# Mutational analysis of a nanobody against a Vibrio HPT domain-containing protein

Target sequence, from the Vibrio HPT domain-containing protein: MIDVDKLSETFDGDDEVVTMILSLYLDENSDIGDKLVGLHQQSNLGELYSLAHTLSGTLSNLCEEETSSLLKTVELDANSGKQSDKAIIDEINVNLSKIEEQITLYLS

Starting nanobody (VHH) sequence: QLQLVESGGGLVQAGGSMRLSCAASGSIEKAFLGWHRQAPGKQRELVAAIFDDLTSYDDSVKGRFTISRDNTKNTVYLQMNSLKVEDTAVYYCARFDAATLTWGYWGQGTQVTVSS

Co-folded model of the target and the binder:
Amino acid sequence: MIDVDKLSETFDGDDEVVTMILSLYLDENSDIGDKLVGLHQQSNLGELYSLAHTLSGTLSNLCEEETSSLLKTVELDANSGKQSDKAIIDEINVNLSKIEEQITLYLS
Amino acid sequence: QLQLVESGGGLVQAGGSMRLSCAASGSIEKAFLGWHRQAPGKQRELVAAIFDDLTSYDDSVKGRFTISRDNTKNTVYLQMNSLKVEDTAVYYCARFDAATLTWGYWGQGTQVTVSS
């Protein structure tokens, strides 16, 4: 889950800018969970590495650490040529849905 | 590679008006864009921002400045009315980078000088 208080502090309490940032995230990442699952199913380690690397960084910048850390595990597995366990992919996908719900609630 | 070029700055008397333009080399549709300014001896500050239908303004410019855009011209504007000497600064157009969550793309800036 995003630490919204910490994110707001990062942007000097500018709730309008935080709203724009979270809106931009949804606009660019609304299907990202399905993409992650698909890349894992195909054993496409090259693209899985790239997605995990980028999304882990994005979530960390949104002050989200739990899912960001799971994505780092997927990134490291893919970089070493290892397929991550499906269980970790499923957990990340559930968490991404919860993050999207959190953001949608804040934008409502 | 996105490029941003500001224009429209110059010298204006206090109480006057000026419009800044920022031309982008690519589409600005769904872009999160902002105008920043840096006064002499001060840190750069966000003045106005726009994403989709959402706008944000610094308290010091609310009611005087308006951010807008024309997606067909890939251009964002800052209309500045009722200018004050304290609005004197270099004004920068910037685009927010979703991957890094920072203002990752900047123009070279345009000088606005407000004389009393």

Numbering is sequential along each chain, with no antibody scheme applied. All structures and outcomes are model predictions, untested by experiment.

The site is mostly helical. The target presents hydrophobic Phe11, Met20, Ile21, Leu24 and Leu62, acidic Asp14, Glu16, Asp27 and Glu28, and polar Thr54, Thr58 and Asn61. Each design mutates the running best, initially the starting nanobody, and is compared with it.

## The CDR3 and CDR2 contacts

The first design combines p.Lys30Ser and p.Leu101Arg. In CDR1, Lys30 grazes target Leu24 and Asp27, while Leu101 in CDR3 rests against target Asn61 and Leu62. The variant's predicted binding falls far below that of the running best. No reliable pose emerges. A charge beside target Leu62 may be unfavorable, but the two mutations are not separated.

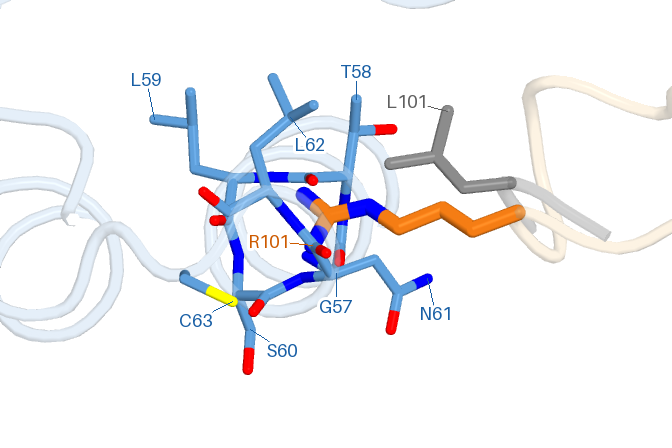
The p.Leu101Arg mutation overlaid on the earlier pose, with the old side chain gray, the new one orange and target residues, including Thr58, Asn61 and Leu62, blue. In every panel, a dashed line is a polar contact in that particular model; some don't hold up in repeat predictions, and the text doesn't count them.

Next, p.Leu54Arg and p.Ser56Arg are examined in CDR2, where Leu54 touches target Met20 and Ser56 hydrogen-bonds to target Glu16. Predicted binding is enhanced, and both are carried forward. Arg54 contacts target Thr19 and Met20 and hydrogen-bonds to Ser23. Arg56 forms a salt bridge with target Asp14 and lies along Glu16, Val17 and Met20. Long cationic side chains plausibly suit this acidic region, although either mutation could account for the gain.

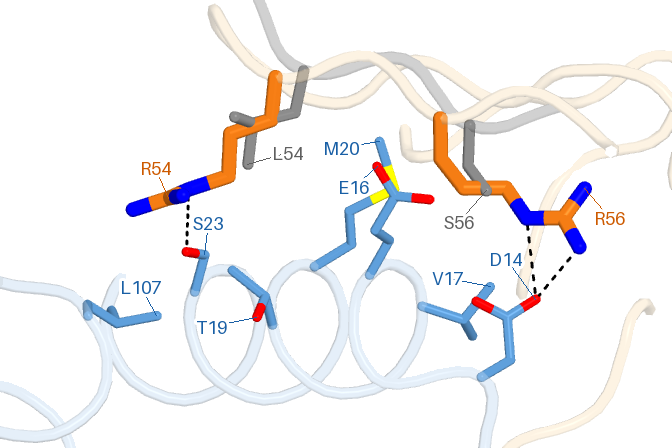
The p.Leu54Arg and p.Ser56Arg mutations with target Asp14, Glu16, Thr19, Met20 and Ser23.

The pair p.Phe51Trp and p.Leu101Tyr alters Phe51, which contacts target Met20, Ser23, Leu24 and Asp27, and Leu101, beside target Asn61 and Leu62. For modelled binding, the pair is detrimental. Tyr101 reaches target Ile21, Leu24, Tyr25 and Thr58, but Trp51 and Arg54 lose target Met20, and Phe32 loses target Leu24. The added bulk may disturb the existing fit.

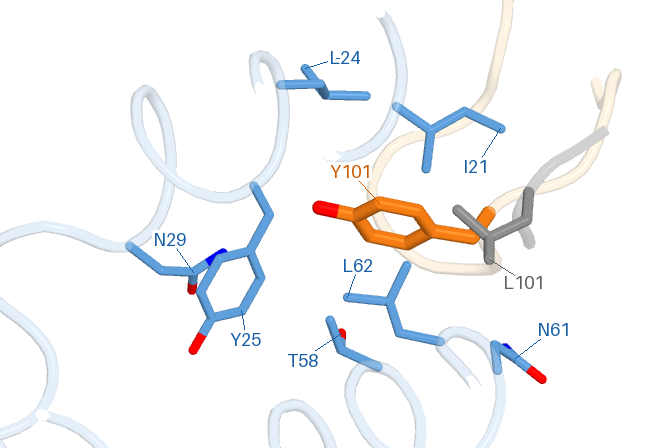
The p.Leu101Tyr mutation with target Ile21, Leu24, Tyr25, Thr58 and Leu62.

The mutations p.Arg54Tyr and p.Phe96Arg replace Arg54, at target Thr19, Met20 and Ser23, and CDR3 Phe96, which covers target Phe11 and Ile21. They are expected to weaken binding greatly, and the complex cannot be modelled with confidence. Placing a charge against hydrophobic residues is a likely cause, though Tyr54 may contribute.

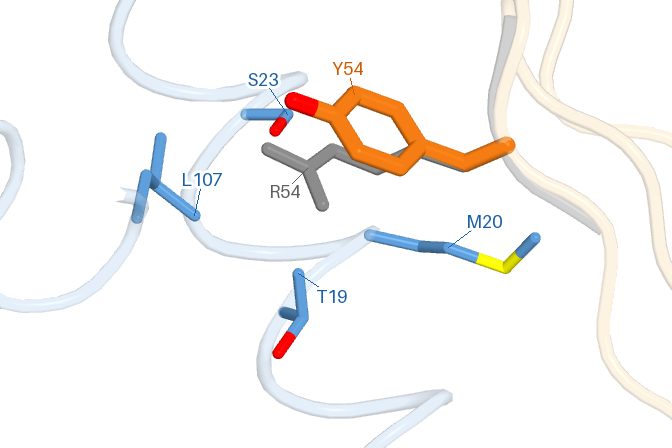
The p.Arg54Tyr mutation overlaid on the earlier pose, with target Thr19, Met20 and Ser23.

Introduced alone, p.Leu101Lys replaces the leucine against target Asn61 and Leu62. It severely impairs predicted binding and leaves the pose uncertain. Together with the earlier arginine variant, this suggests that position 101 tolerates positive charge poorly.

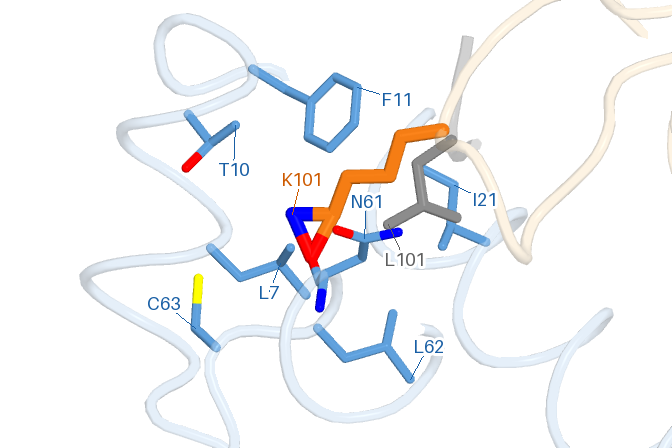
The p.Leu101Lys mutation with target Phe11, Ile21, Asn61 and Leu62.

Another design pairs p.Phe51Tyr with p.Ala99Ile. Phe51 extends from target Met20 to Asp27, and the backbone of CDR3 Ala99 hydrogen-bonds to target Asn61. The variant shows far better predicted binding and becomes the running best. Tyr51 keeps the ring contacts with target Met20, Ser23 and Leu24 and hydrogen-bonds to Asp27. Ile99 meets target Thr54 and makes a backbone hydrogen bond to Thr58, while binder Thr100 takes over the bond to target Asn61. Both the added hydroxyl and a better-seated CDR3 may contribute.

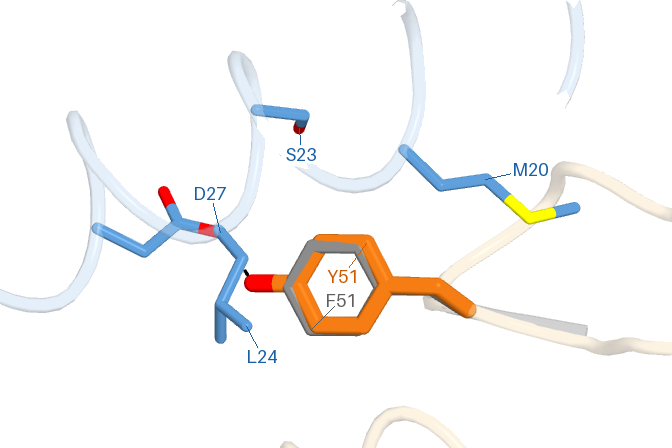
The p.Phe51Tyr mutation with target Met20, Ser23, Leu24 and Asp27.

## The Asp14 loop and the hydrophobic patch

The p.Arg56Gln mutation removes the arginine paired with target Asp14. In computed binding, the variant greatly underperforms the running best. Gln56 hydrogen-bonds to target Asp14 and still touches Glu16, Val17 and Met20. The lost charge may matter in this particular design, but the similar contacts do not fully explain so large a drop.

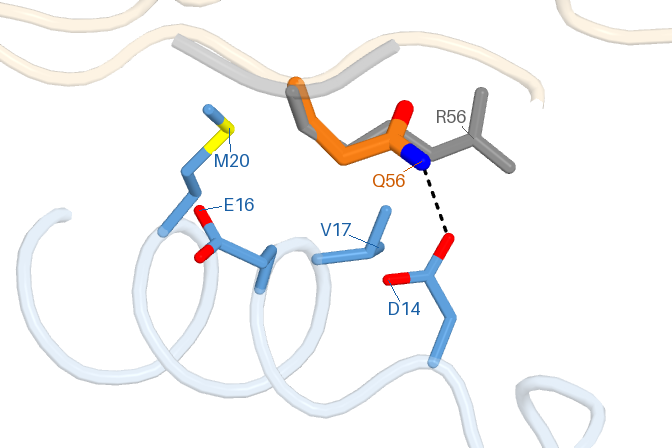
The p.Arg56Gln mutation with target Asp14, Glu16, Val17 and Met20.

Here p.Phe32Asn and p.Phe96Tyr are examined. Phe32 in CDR1 lies on target Met20, Ile21 and Leu24, and Phe96 on target Phe11 and Ile21. Predicted binding is sharply diminished, with no dependable pose. Both mutations bring polar groups to a nonpolar surface, where shedding water is probably costly.

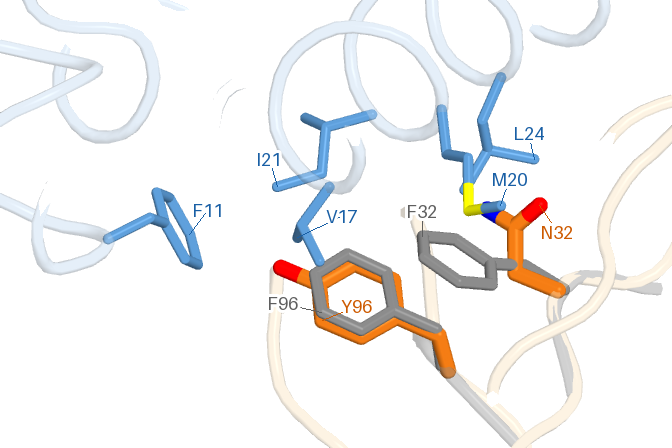
The p.Phe32Asn and p.Phe96Tyr mutations overlaid on the earlier pose, with target Phe11, Met20, Ile21 and Leu24.

The p.Ile99Leu mutation reshapes the residue that touches target Thr54 and bonds to Thr58. As far as predicted binding goes, it is detrimental. Leu99 only brushes the target, and the backbone hydrogen bond disappears. Its different branching may seat the loop less well.

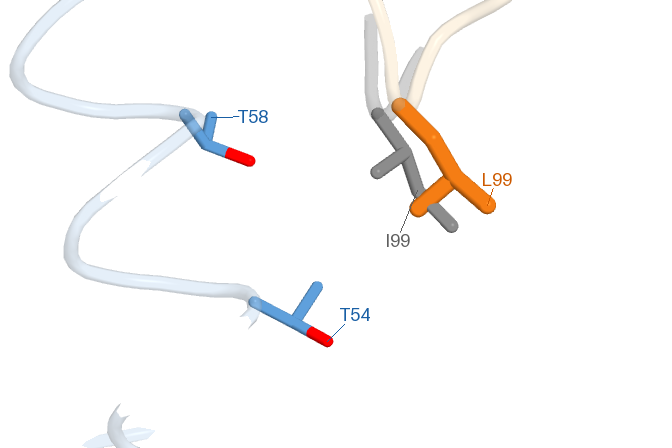
The p.Ile99Leu mutation with target Thr54 and Thr58.

The p.Leu101Val mutation shortens a side chain that now contacts target Ile21, Asn61 and Leu62. It is expected to improve binding greatly and is carried forward. Val101 retains target Asn61 and Leu62 and exchanges Ile21 for Phe11, while binder Arg56 loses target Val17. A compact hydrophobic residue appears to fit here better than a longer or charged one.

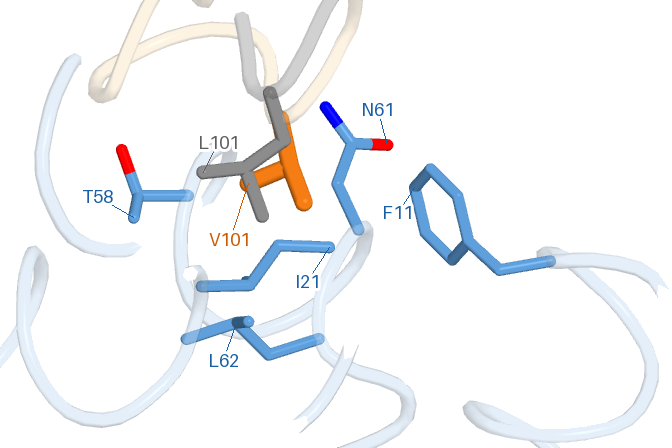
The p.Leu101Val mutation with target Phe11, Ile21, Asn61 and Leu62.

## The helix face from Met20 to Glu28

The pair p.Ala49Leu and p.Ala98Ser changes CDR2 Ala49, against target Met20, and CDR3 Ala98, against target Leu24. When introduced, it strongly impairs modelled binding. Ser98 gains a hydrogen bond to target Glu28 and Arg56 a salt bridge to target Glu16, yet Phe32 loses target Ile21 and Tyr51 loses target Met20. Leu49 still touches that methionine and may crowd its neighbors, although its effect is not isolated.

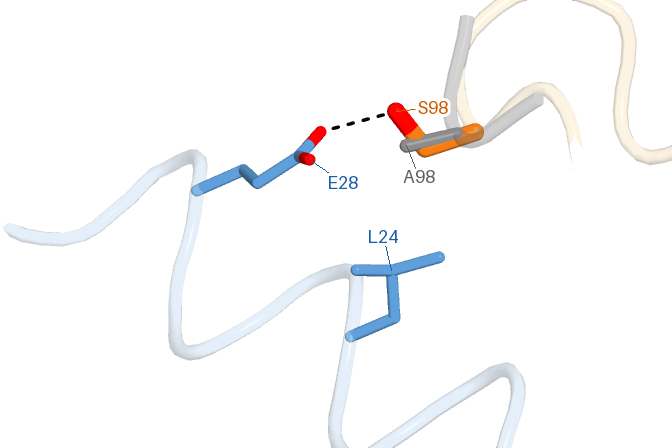
The p.Ala98Ser mutation with target Leu24 and Glu28.

The mutations p.Ile50Leu and p.Ala98Ile change Ile50, in marginal contact with target Met20, and the same alanine on target Leu24. The variant shows essentially unchanged predicted binding and is not kept. Leu50 remains peripheral, while Ile98 adds target Tyr25 and Glu28. Position 98 seems to have spare room, with no evident reward for filling it.

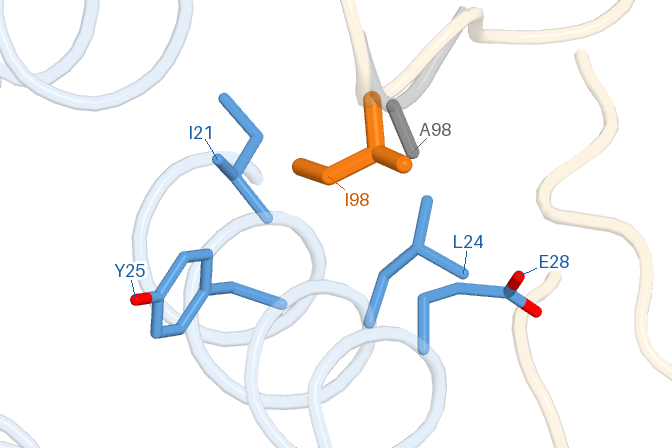
The p.Ala98Ile mutation with target Leu24, Tyr25 and Glu28.

## The flanking contacts and CDR1

The next design combines p.Arg56Ser and p.Ile99Val. Arg56 engages target Asp14, Glu16 and Met20, and Ile99 engages target Thr54 and Thr58. Predicted binding parallels the running best, which stays in place. Ser56 touches only target Glu16, whereas Val99 preserves the isoleucine's contacts. The salt bridge appears dispensable here, unless valine compensates for it.

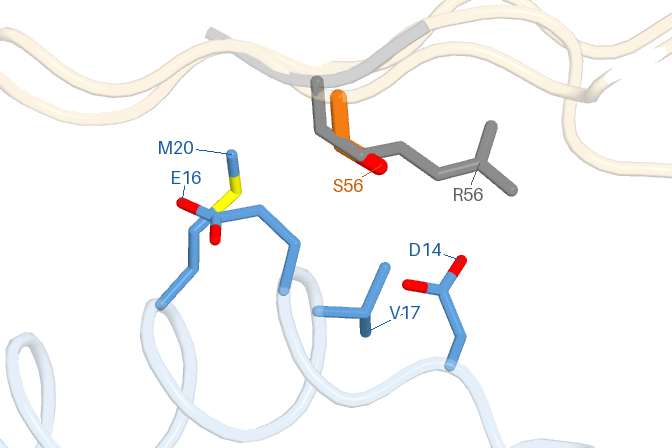
The p.Arg56Ser mutation with target Asp14, Glu16, Val17 and Met20.

Next, p.Ile99Gln is examined at the contact with target Thr54 and Thr58. Computed binding is largely unaffected, and Ile99 stays. Gln99 maintains both interactions, while Ala98 gains target Glu28 and Val101 gains target Thr58. Because valine and glutamine keep the backbone bond and leucine does not, loop placement may matter more than hydrophobicity.

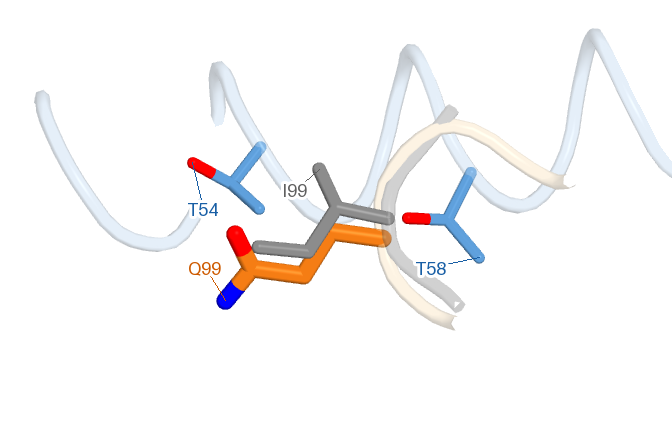
The p.Ile99Gln mutation with target Thr54 and Thr58.

The pair p.Phe32Trp and p.Arg56Lys changes the ring on target Met20, Ile21 and Leu24 and the partner of target Asp14. It is highly detrimental to predicted binding, and no trustworthy pose results. Since lysine retains the charge, an oversized Trp32 is a plausible cause, but Lys56 cannot be excluded.

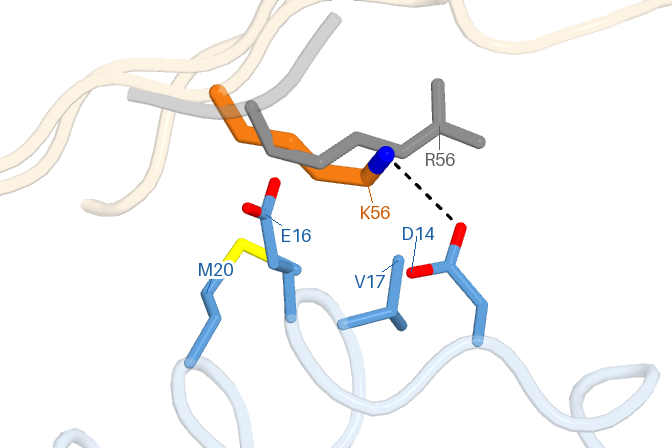
The p.Arg56Lys mutation with target Asp14, Glu16, Val17 and Met20.

The mutations p.Phe32Met and p.Tyr57Thr replace that same ring and a CDR2 tyrosine that skims target Glu16. They are expected to leave binding about as it is, and neither is retained. Met32 covers target Met20, Ile21 and Leu24, while Thr57 makes no persistent contact. A flexible hydrophobic side chain can apparently stand in for phenylalanine.

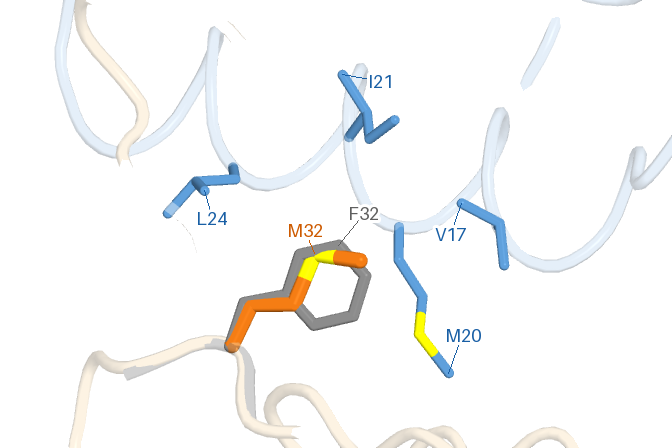
The p.Phe32Met mutation with target Met20, Ile21 and Leu24.

Introduced alone, p.Arg56Ser replaces the arginine spanning target Asp14, Glu16 and Met20. It has no appreciable effect on predicted binding, and Arg56 remains. Ser56 hydrogen-bonds to target Glu16, perhaps offsetting the lost salt bridge. The glutamine penalty, seen before Val101 was introduced, therefore does not imply a general need for charge here.

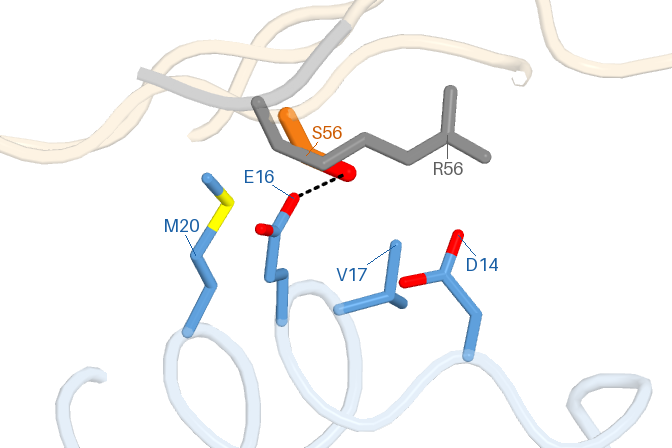
The p.Arg56Ser mutation beside target Asp14, Glu16, Val17 and Met20.

## The whole interface

The best design carries p.Phe51Tyr, p.Leu54Arg, p.Ser56Arg, p.Ala99Ile and p.Leu101Val. It is predicted to bind far better than the starting nanobody, with a confidently modelled interface.

Final sequence: QLQLVESGGGLVQAGGSMRLSCAASGSIEKAFLGWHRQAPGKQRELVAAIYDDRTRYDDSVKGRFTISRDNTKNTVYLQMNSLKVEDTAVYYCARFDAITVTWGYWGQGTQVTVSS

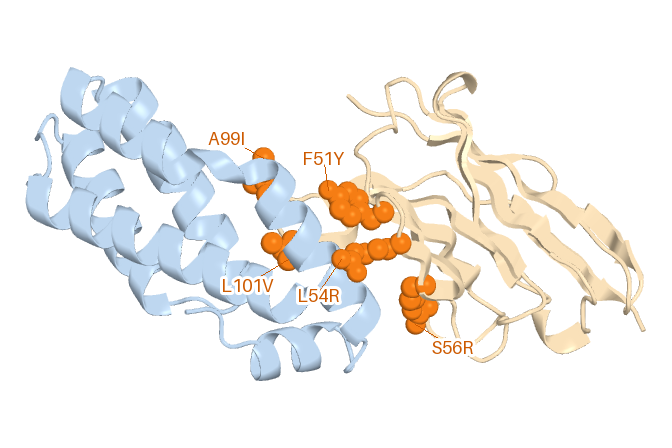
The final complex, with the target pale blue, the binder pale orange and side chains that differ from the start as orange spheres.

The predictions favor hydrophobic coverage of target Phe11, Met20, Ile21, Leu24 and Leu62. On the binder, this means phenylalanine or methionine at 32, phenylalanine at 96, probably a small residue at 49, and valine at 101, the only gain traced to a single mutation. Around this core, they favor Tyr51 bonded to target Asp27, and isoleucine, valine or glutamine at 99, with the backbone at 99 and 100 bonded to target Thr58 and Asn61. Arginines at binder positions 54 and 56 help as a pair, although serine serves about equally at 56 in the final design.

The predictions argue against positive charge at 101, leucine at 99 and, in the background tested, glutamine at 56. Less certainly, because the mutations come in pairs, they disfavor polar residues at 32 and 96 and much added bulk at 32, 49, 51 or 101. New contacts are not favored when they come at the expense of the existing hydrophobic fit.